The surface this antibody covers combines exposed strand residues, a helix bearing aromatic and acidic side chains, and a neighbouring hydrophobic patch. It belongs to a nucleotidyltransferase domain-containing protein from Prevotella.

Target sequence: MEARLYGSEARGDARPDSDIDLLILVDQPTVTGKDEDAIFAPLYQLELQSGVIINPLIIPKSQWGANVSPFYINVENEGVVL

Starting antibody Fv, heavy and light variable domains: VH: QVQLQESGPGLVKPSETLSLTCTVSGGPISYSFFYWGWIRQPPGKGLEWIGSINHRGSANYNPSLKSRVTISVDTSKNQFSLKMNSMTAADTAVYYCARERVYKYGGDYLSPFYYFNYWGQGTLVTVSS VL: QSALTQPPSVSGAPGQRVAISCTGSSANIGAGYGVHWYQQLPRTAPKLLIYGGSFRASGVPDRFSGSQSGTSASLVITGLQPEDEADYFCQSVDYSTRARVFGTGTKVTVL

Numbering runs sequentially along each chain and follows no antibody scheme. Antibody residues are labelled heavy or light, and unlabelled residues are the target's. The structures are all computed, so every effect on binding is a prediction, not a measurement.

The first trial replaces G with A at heavy position 107 in CDR-H3, where the glycine has no lasting contact with the target. Computed binding is essentially unchanged. The added methyl group only grazes R11, probably too lightly to matter, and the starting design remains the running best.

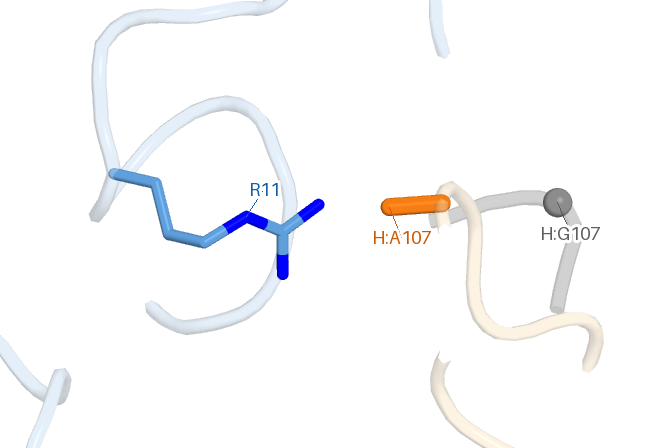
Heavy G to A at position 107 near target R11, with the old antibody overlaid on the new pose, the old residue in gray, the new in orange and the target in blue. The close-ups each come from a single predicted structure, whose polar contacts are dashed; the text goes by what most predictions agree on, which may be fewer bonds.

Trial 2 changes Y to I at heavy position 103, also in CDR-H3. The tyrosine hydrogen-bonds to Y6 and rests against Y6 and N55. Predicted affinity increases, and this becomes the running best. Isoleucine trades those contacts for packing against L57, while heavy P112 loses touch with F71. A compact, branched hydrocarbon may suit this strand leucine better than a large ring with a polar tip.

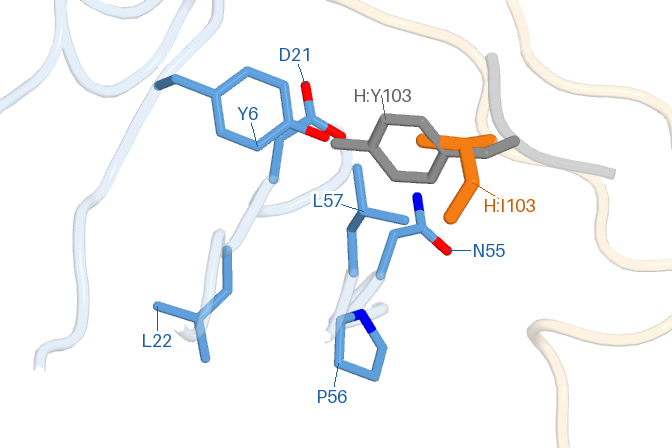
Heavy Y to I at position 103, with target Y6, N55, P56 and L57.

In trial 3, Y becomes F at heavy position 105. This CDR-H3 tyrosine lies against Y6, G7, F71, N74 and E78, and hydrogen-bonds to E78. The replacement is predicted to destabilize the complex and is dropped. Phenylalanine keeps only Y6 and F71, and new contacts from heavy L110 to N74 and light F55 to F71 do not compensate. Removing the hydroxyl probably leaves a poorer match for partly polar surroundings.

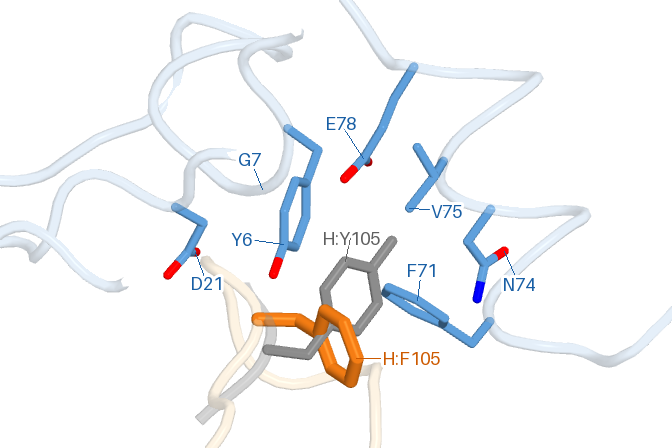
Heavy Y to F at position 105, with target Y6, F71, N74 and E78.

Trial 4 moves to CDR-L2, with F to H at light position 55, whose ring nestles against I59, Q63 and W64. Computed binding goes down, so phenylalanine stays. Histidine reaches only I59, although heavy P112 regains F71. The smaller, more polar ring seems to cover this largely hydrophobic patch less well.

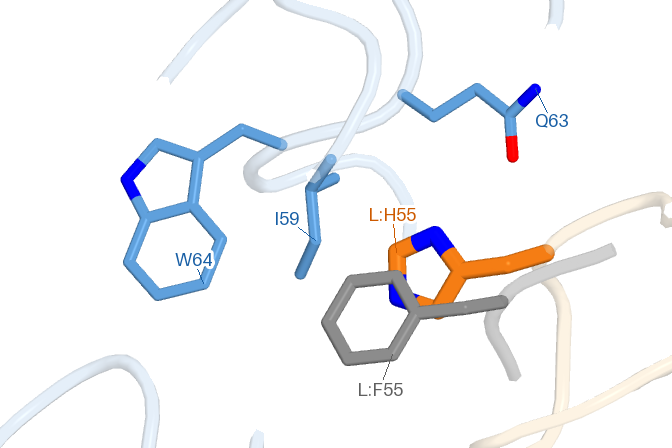
Light F to H at position 55, with target I59, Q63 and W64.

Trial 5 replaces F with L at heavy position 34, a CDR-H1 residue that leans on F40. The result is a predicted gain, and leucine joins heavy I103 in the running best. It still touches F40, and the backbone of heavy V102 now hydrogen-bonds to N55. The smaller side chain may let CDR-H3 settle against the target's strand.

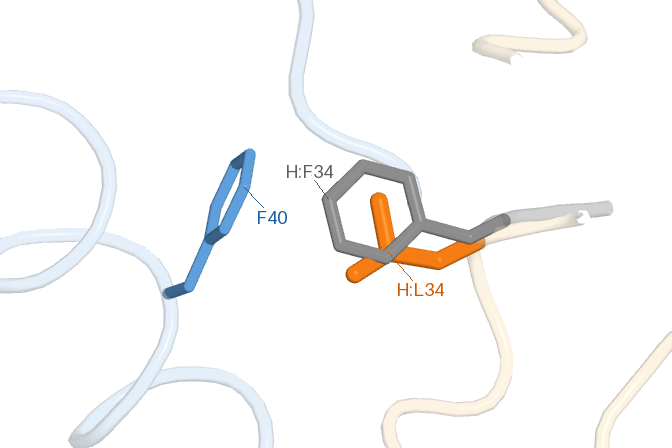
Heavy F to L at position 34, beside target F40.

Trial 6 changes I to S at heavy position 103, where isoleucine contacts L57. Predicted affinity decreases sharply, and the running best stands. Serine finds no stable partner, and the bond from heavy V102 to N55 disappears. The likely explanation is that hydrophobic bulk here both covers L57 and steadies the adjacent backbone.

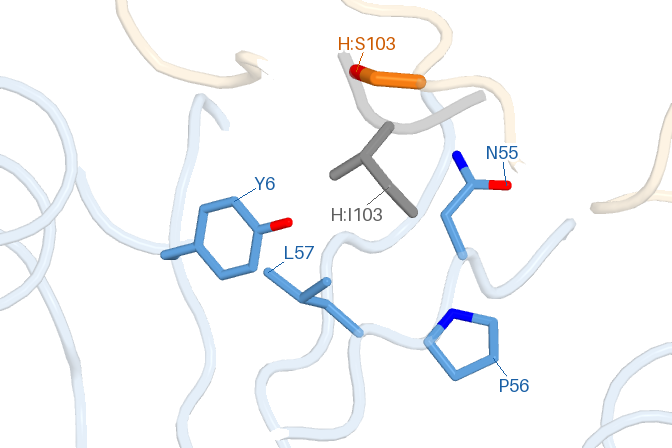
Heavy I to S at position 103, with target Y6, N55, P56 and L57.

Trial 7 pairs I to Y at heavy position 103 with F to L at heavy position 113, also in CDR-H3. Both old residues touch L57, and the phenylalanine meets F71 too. Together the replacements are predicted to be harmful, and neither is kept. Tyrosine lies along N55, P56 and L57 and hydrogen-bonds to the P56 backbone, while leucine retains only F71. Elsewhere the loop picks up contacts with D21, P70 and N74, but heavy Y105 lets go of N74 and E78. Trial 2 makes the tyrosine a suspect, though the two effects cannot be separated here.

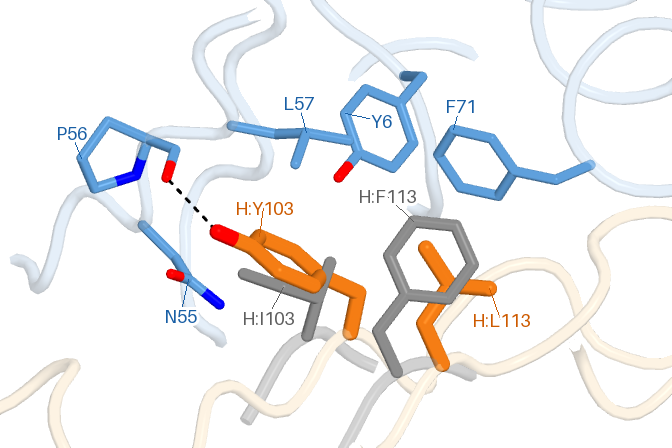
Heavy I to Y at position 103 and F to L at position 113, with target N55, P56, L57 and F71.

Trial 8 tries Y to E at heavy position 105, where tyrosine still spans Y6, G7, F71 and N74 and bonds to E78. The replacement is predicted to be harmless but no improvement, so it is not adopted. Glutamate keeps Y6 and G7 and forms a salt bridge with R11, which may offset both the lost packing and the nearby negative charge of E78. Since phenylalanine fares worse, a polar end may matter more here than a ring.

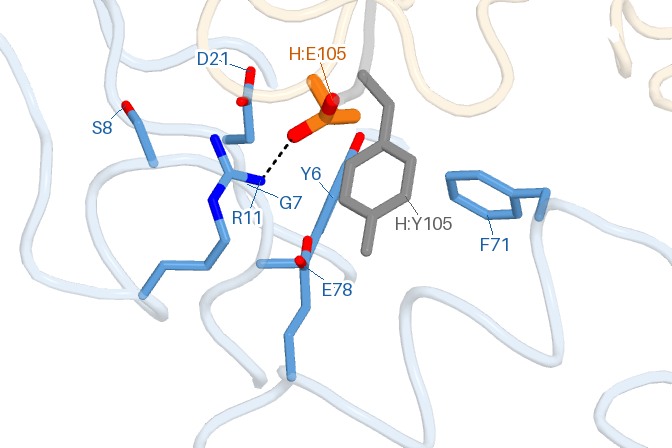
Heavy Y to E at position 105, with target Y6, G7, R11 and E78.

In trial 9, F becomes L at light position 55, the residue covering I59, Q63 and W64. This brings a predicted loss and is set aside. Leucine holds only I59, and heavy L34 and heavy F113 lose F40 and L57 respectively. New hydrogen bonds from heavy G106 to R11 and light S58 to V31 fail to make up the difference. Hydrophobicity alone appears insufficient without the broad ring.

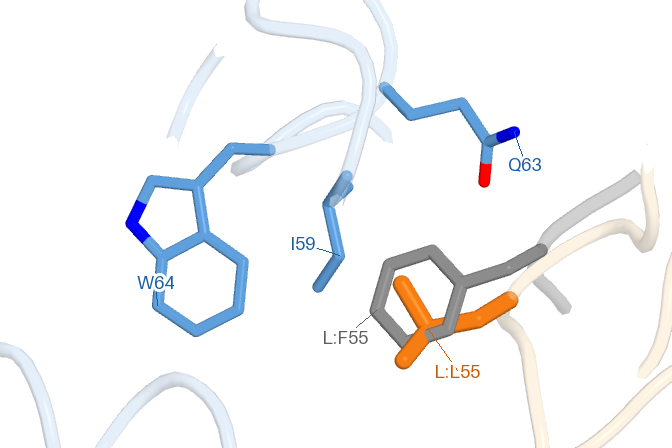
Light F to L at position 55, with target I59, Q63 and W64.

Trial 10 replaces Y with M at heavy position 31 in CDR-H1, which sits against the helix residues F40 and Y44. Predicted affinity holds about level, leaving the running best unchanged. Methionine touches the same pair, heavy P28 and heavy S30 engage Y44, and the heavy S32 backbone bonds to E47. A flexible hydrophobic chain can apparently stand in for the ring.

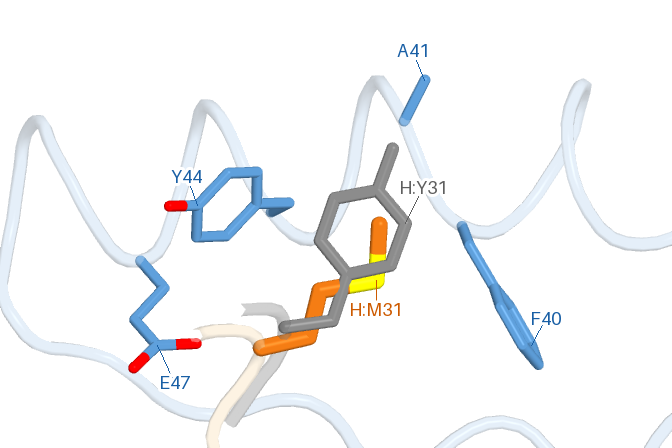
Heavy Y to M at position 31, with target F40, Y44 and E47.

Trial 11 combines Y to F at heavy position 31, against F40 and Y44, with S to F at heavy position 111, where the CDR-H3 serine just brushes P70 and F71. Computed binding goes down, and both are discarded. Heavy F31 adds A41 to its partners and heavy F111 presses on P70 and F71, while heavy L34 loses F40. These contacts do not readily explain the loss or show which replacement causes it.

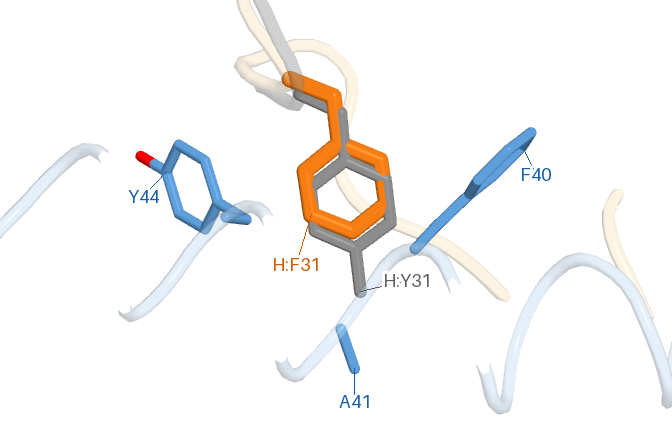
Heavy Y to F at position 31, with target F40, A41 and Y44.

Trial 12 changes S to Q at light position 58, a CDR-L2 residue resting on T32. There is no clear predicted gain or loss, so serine stays. Glutamine meets the same loop residue, and its extra length seems to find nothing useful.

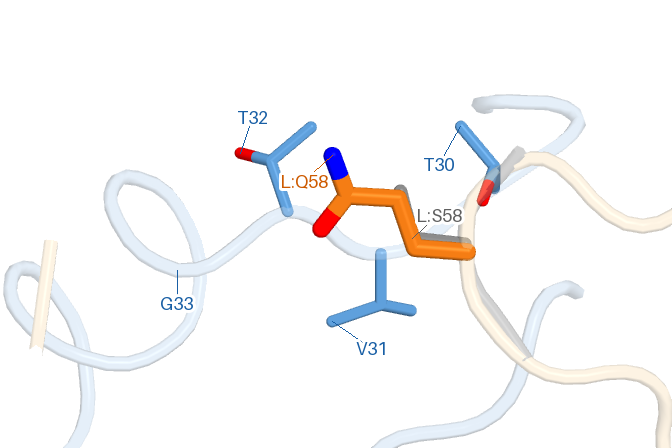
Light S to Q at position 58, with target T30, V31, T32 and G33.

Trial 13 makes two replacements, G to A at heavy position 107 and G to F at light position 53 in CDR-L2. Neither glycine contacts the target consistently. The pair is predicted to stabilize the complex and enters the running best. Alanine again skims R11, while phenylalanine lies against S69 and P70. In the heavy chain, heavy I103 gains Y6, the heavy G106 backbone bonds to R11, heavy Y105 exchanges E78 for P70, and heavy L34 loses F40. Aromatic rings pack well against proline, and the alanine alone is neutral in trial 1, so the ring is the likelier contributor, but it is never tested by itself.

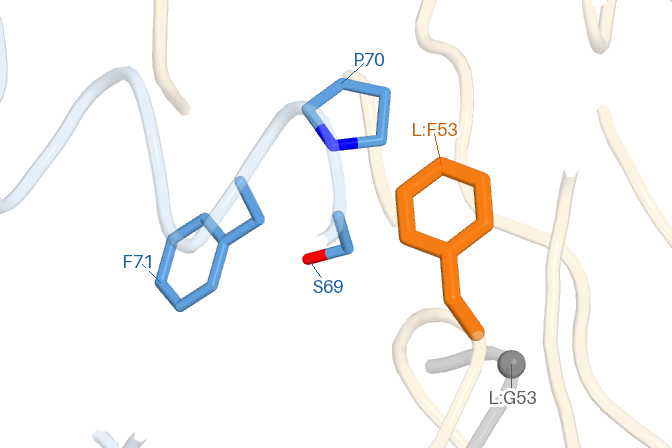
Light G to F at position 53, with target S69, P70 and F71.

Trial 14 tries F to W at light position 55, where phenylalanine now touches I59, W64 and F71. Predicted affinity decreases, and the running best is retained. Tryptophan keeps those partners and adds L57 and Q63, but heavy R101 and heavy V102 lose their hydrogen bonds to N55, and heavy I103 loses Y6. The larger ring may win its contacts by displacing CDR-H3.

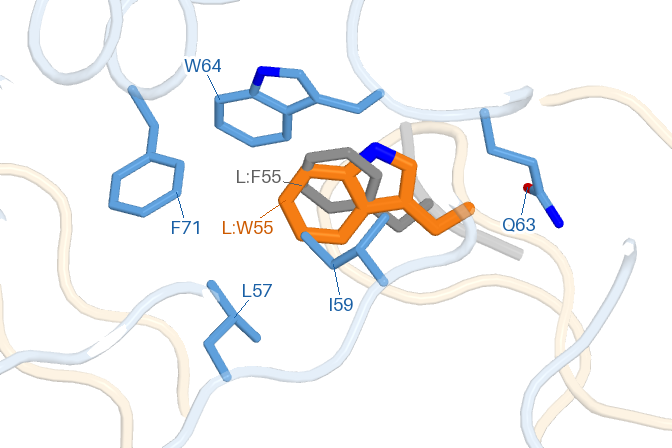
Light F to W at position 55, with target L57, I59, Q63, W64 and F71.

In trial 15, S becomes D at heavy position 30, a CDR-H1 residue in only glancing contact with Y44. A large predicted loss follows, and serine is kept. Aspartate is just as peripheral, yet contacts vanish between heavy I103 and Y6, and between P70 and both heavy Y105 and the framework residue light Q68. Negative charge may be unwelcome beside an acidic helix, but the local contacts do not account for so large an effect.

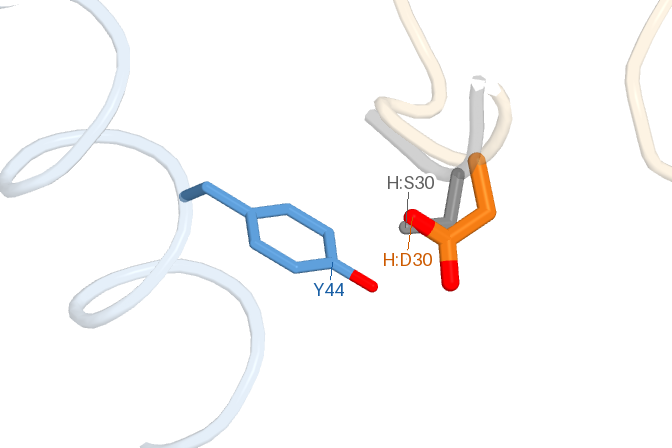
Heavy S to D at position 30, beside target Y44.

Trial 16 replaces F with N at heavy position 113, whose ring meets F71. This is predicted to be harmful and is not carried forward. Asparagine makes no persistent contact, heavy I103 and heavy Y105 leave Y6, and light Q68 leaves P70. Heavy R101 gains F40, and heavy K104 gains D21 and a salt bridge to D19, but these apparently cannot replace the lost hydrophobic packing.

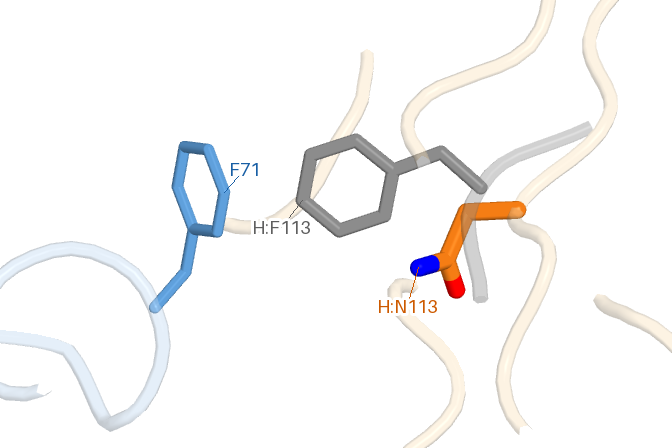
Heavy F to N at position 113, beside target F71.

The best design overall comes from trial 13, with computed binding far above that of the start. It carries Y to I at heavy position 103, F to L at heavy position 34, G to A at heavy position 107 and G to F at light position 53.

Final sequences: VH: QVQLQESGPGLVKPSETLSLTCTVSGGPISYSFLYWGWIRQPPGKGLEWIGSINHRGSANYNPSLKSRVTISVDTSKNQFSLKMNSMTAADTAVYYCARERVIKYGADYLSPFYYFNYWGQGTLVTVSS VL: QSALTQPPSVSGAPGQRVAISCTGSSANIGAGYGVHWYQQLPRTAPKLLIYGFSFRASGVPDRFSGSQSGTSASLVITGLQPEDEADYFCQSVDYSTRARVFGTGTKVTVL

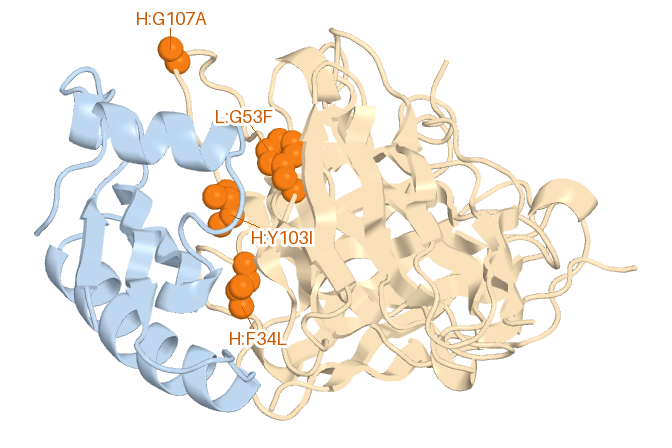
The whole final complex, with the target in pale blue, the antibody in pale orange and the side chains that differ from the start as orange spheres.

Against this target, the predictions favor well-fitted hydrophobic side chains: isoleucine at heavy 103 against Y6 and L57, phenylalanine at heavy 113 against F71, and phenylalanine at light 55 against I59, W64 and F71. They also favor leucine over phenylalanine at heavy 34 and, alongside alanine at heavy 107, a ring at light 53 over S69 and P70. Heavy 31 accepts tyrosine or methionine against F40 and Y44, while heavy 105 does best with a polar end, as in tyrosine or glutamate. Around these, the modelled interface holds a salt bridge from heavy R99 to E36 and hydrogen bonds from heavy R101 and heavy V102 to N55. The predictions argue against small polar residues at heavy 103 or 113, aspartate at heavy 30, phenylalanine at heavy 105, and either shrinking or enlarging light 55, where even added contacts come with a predicted loss.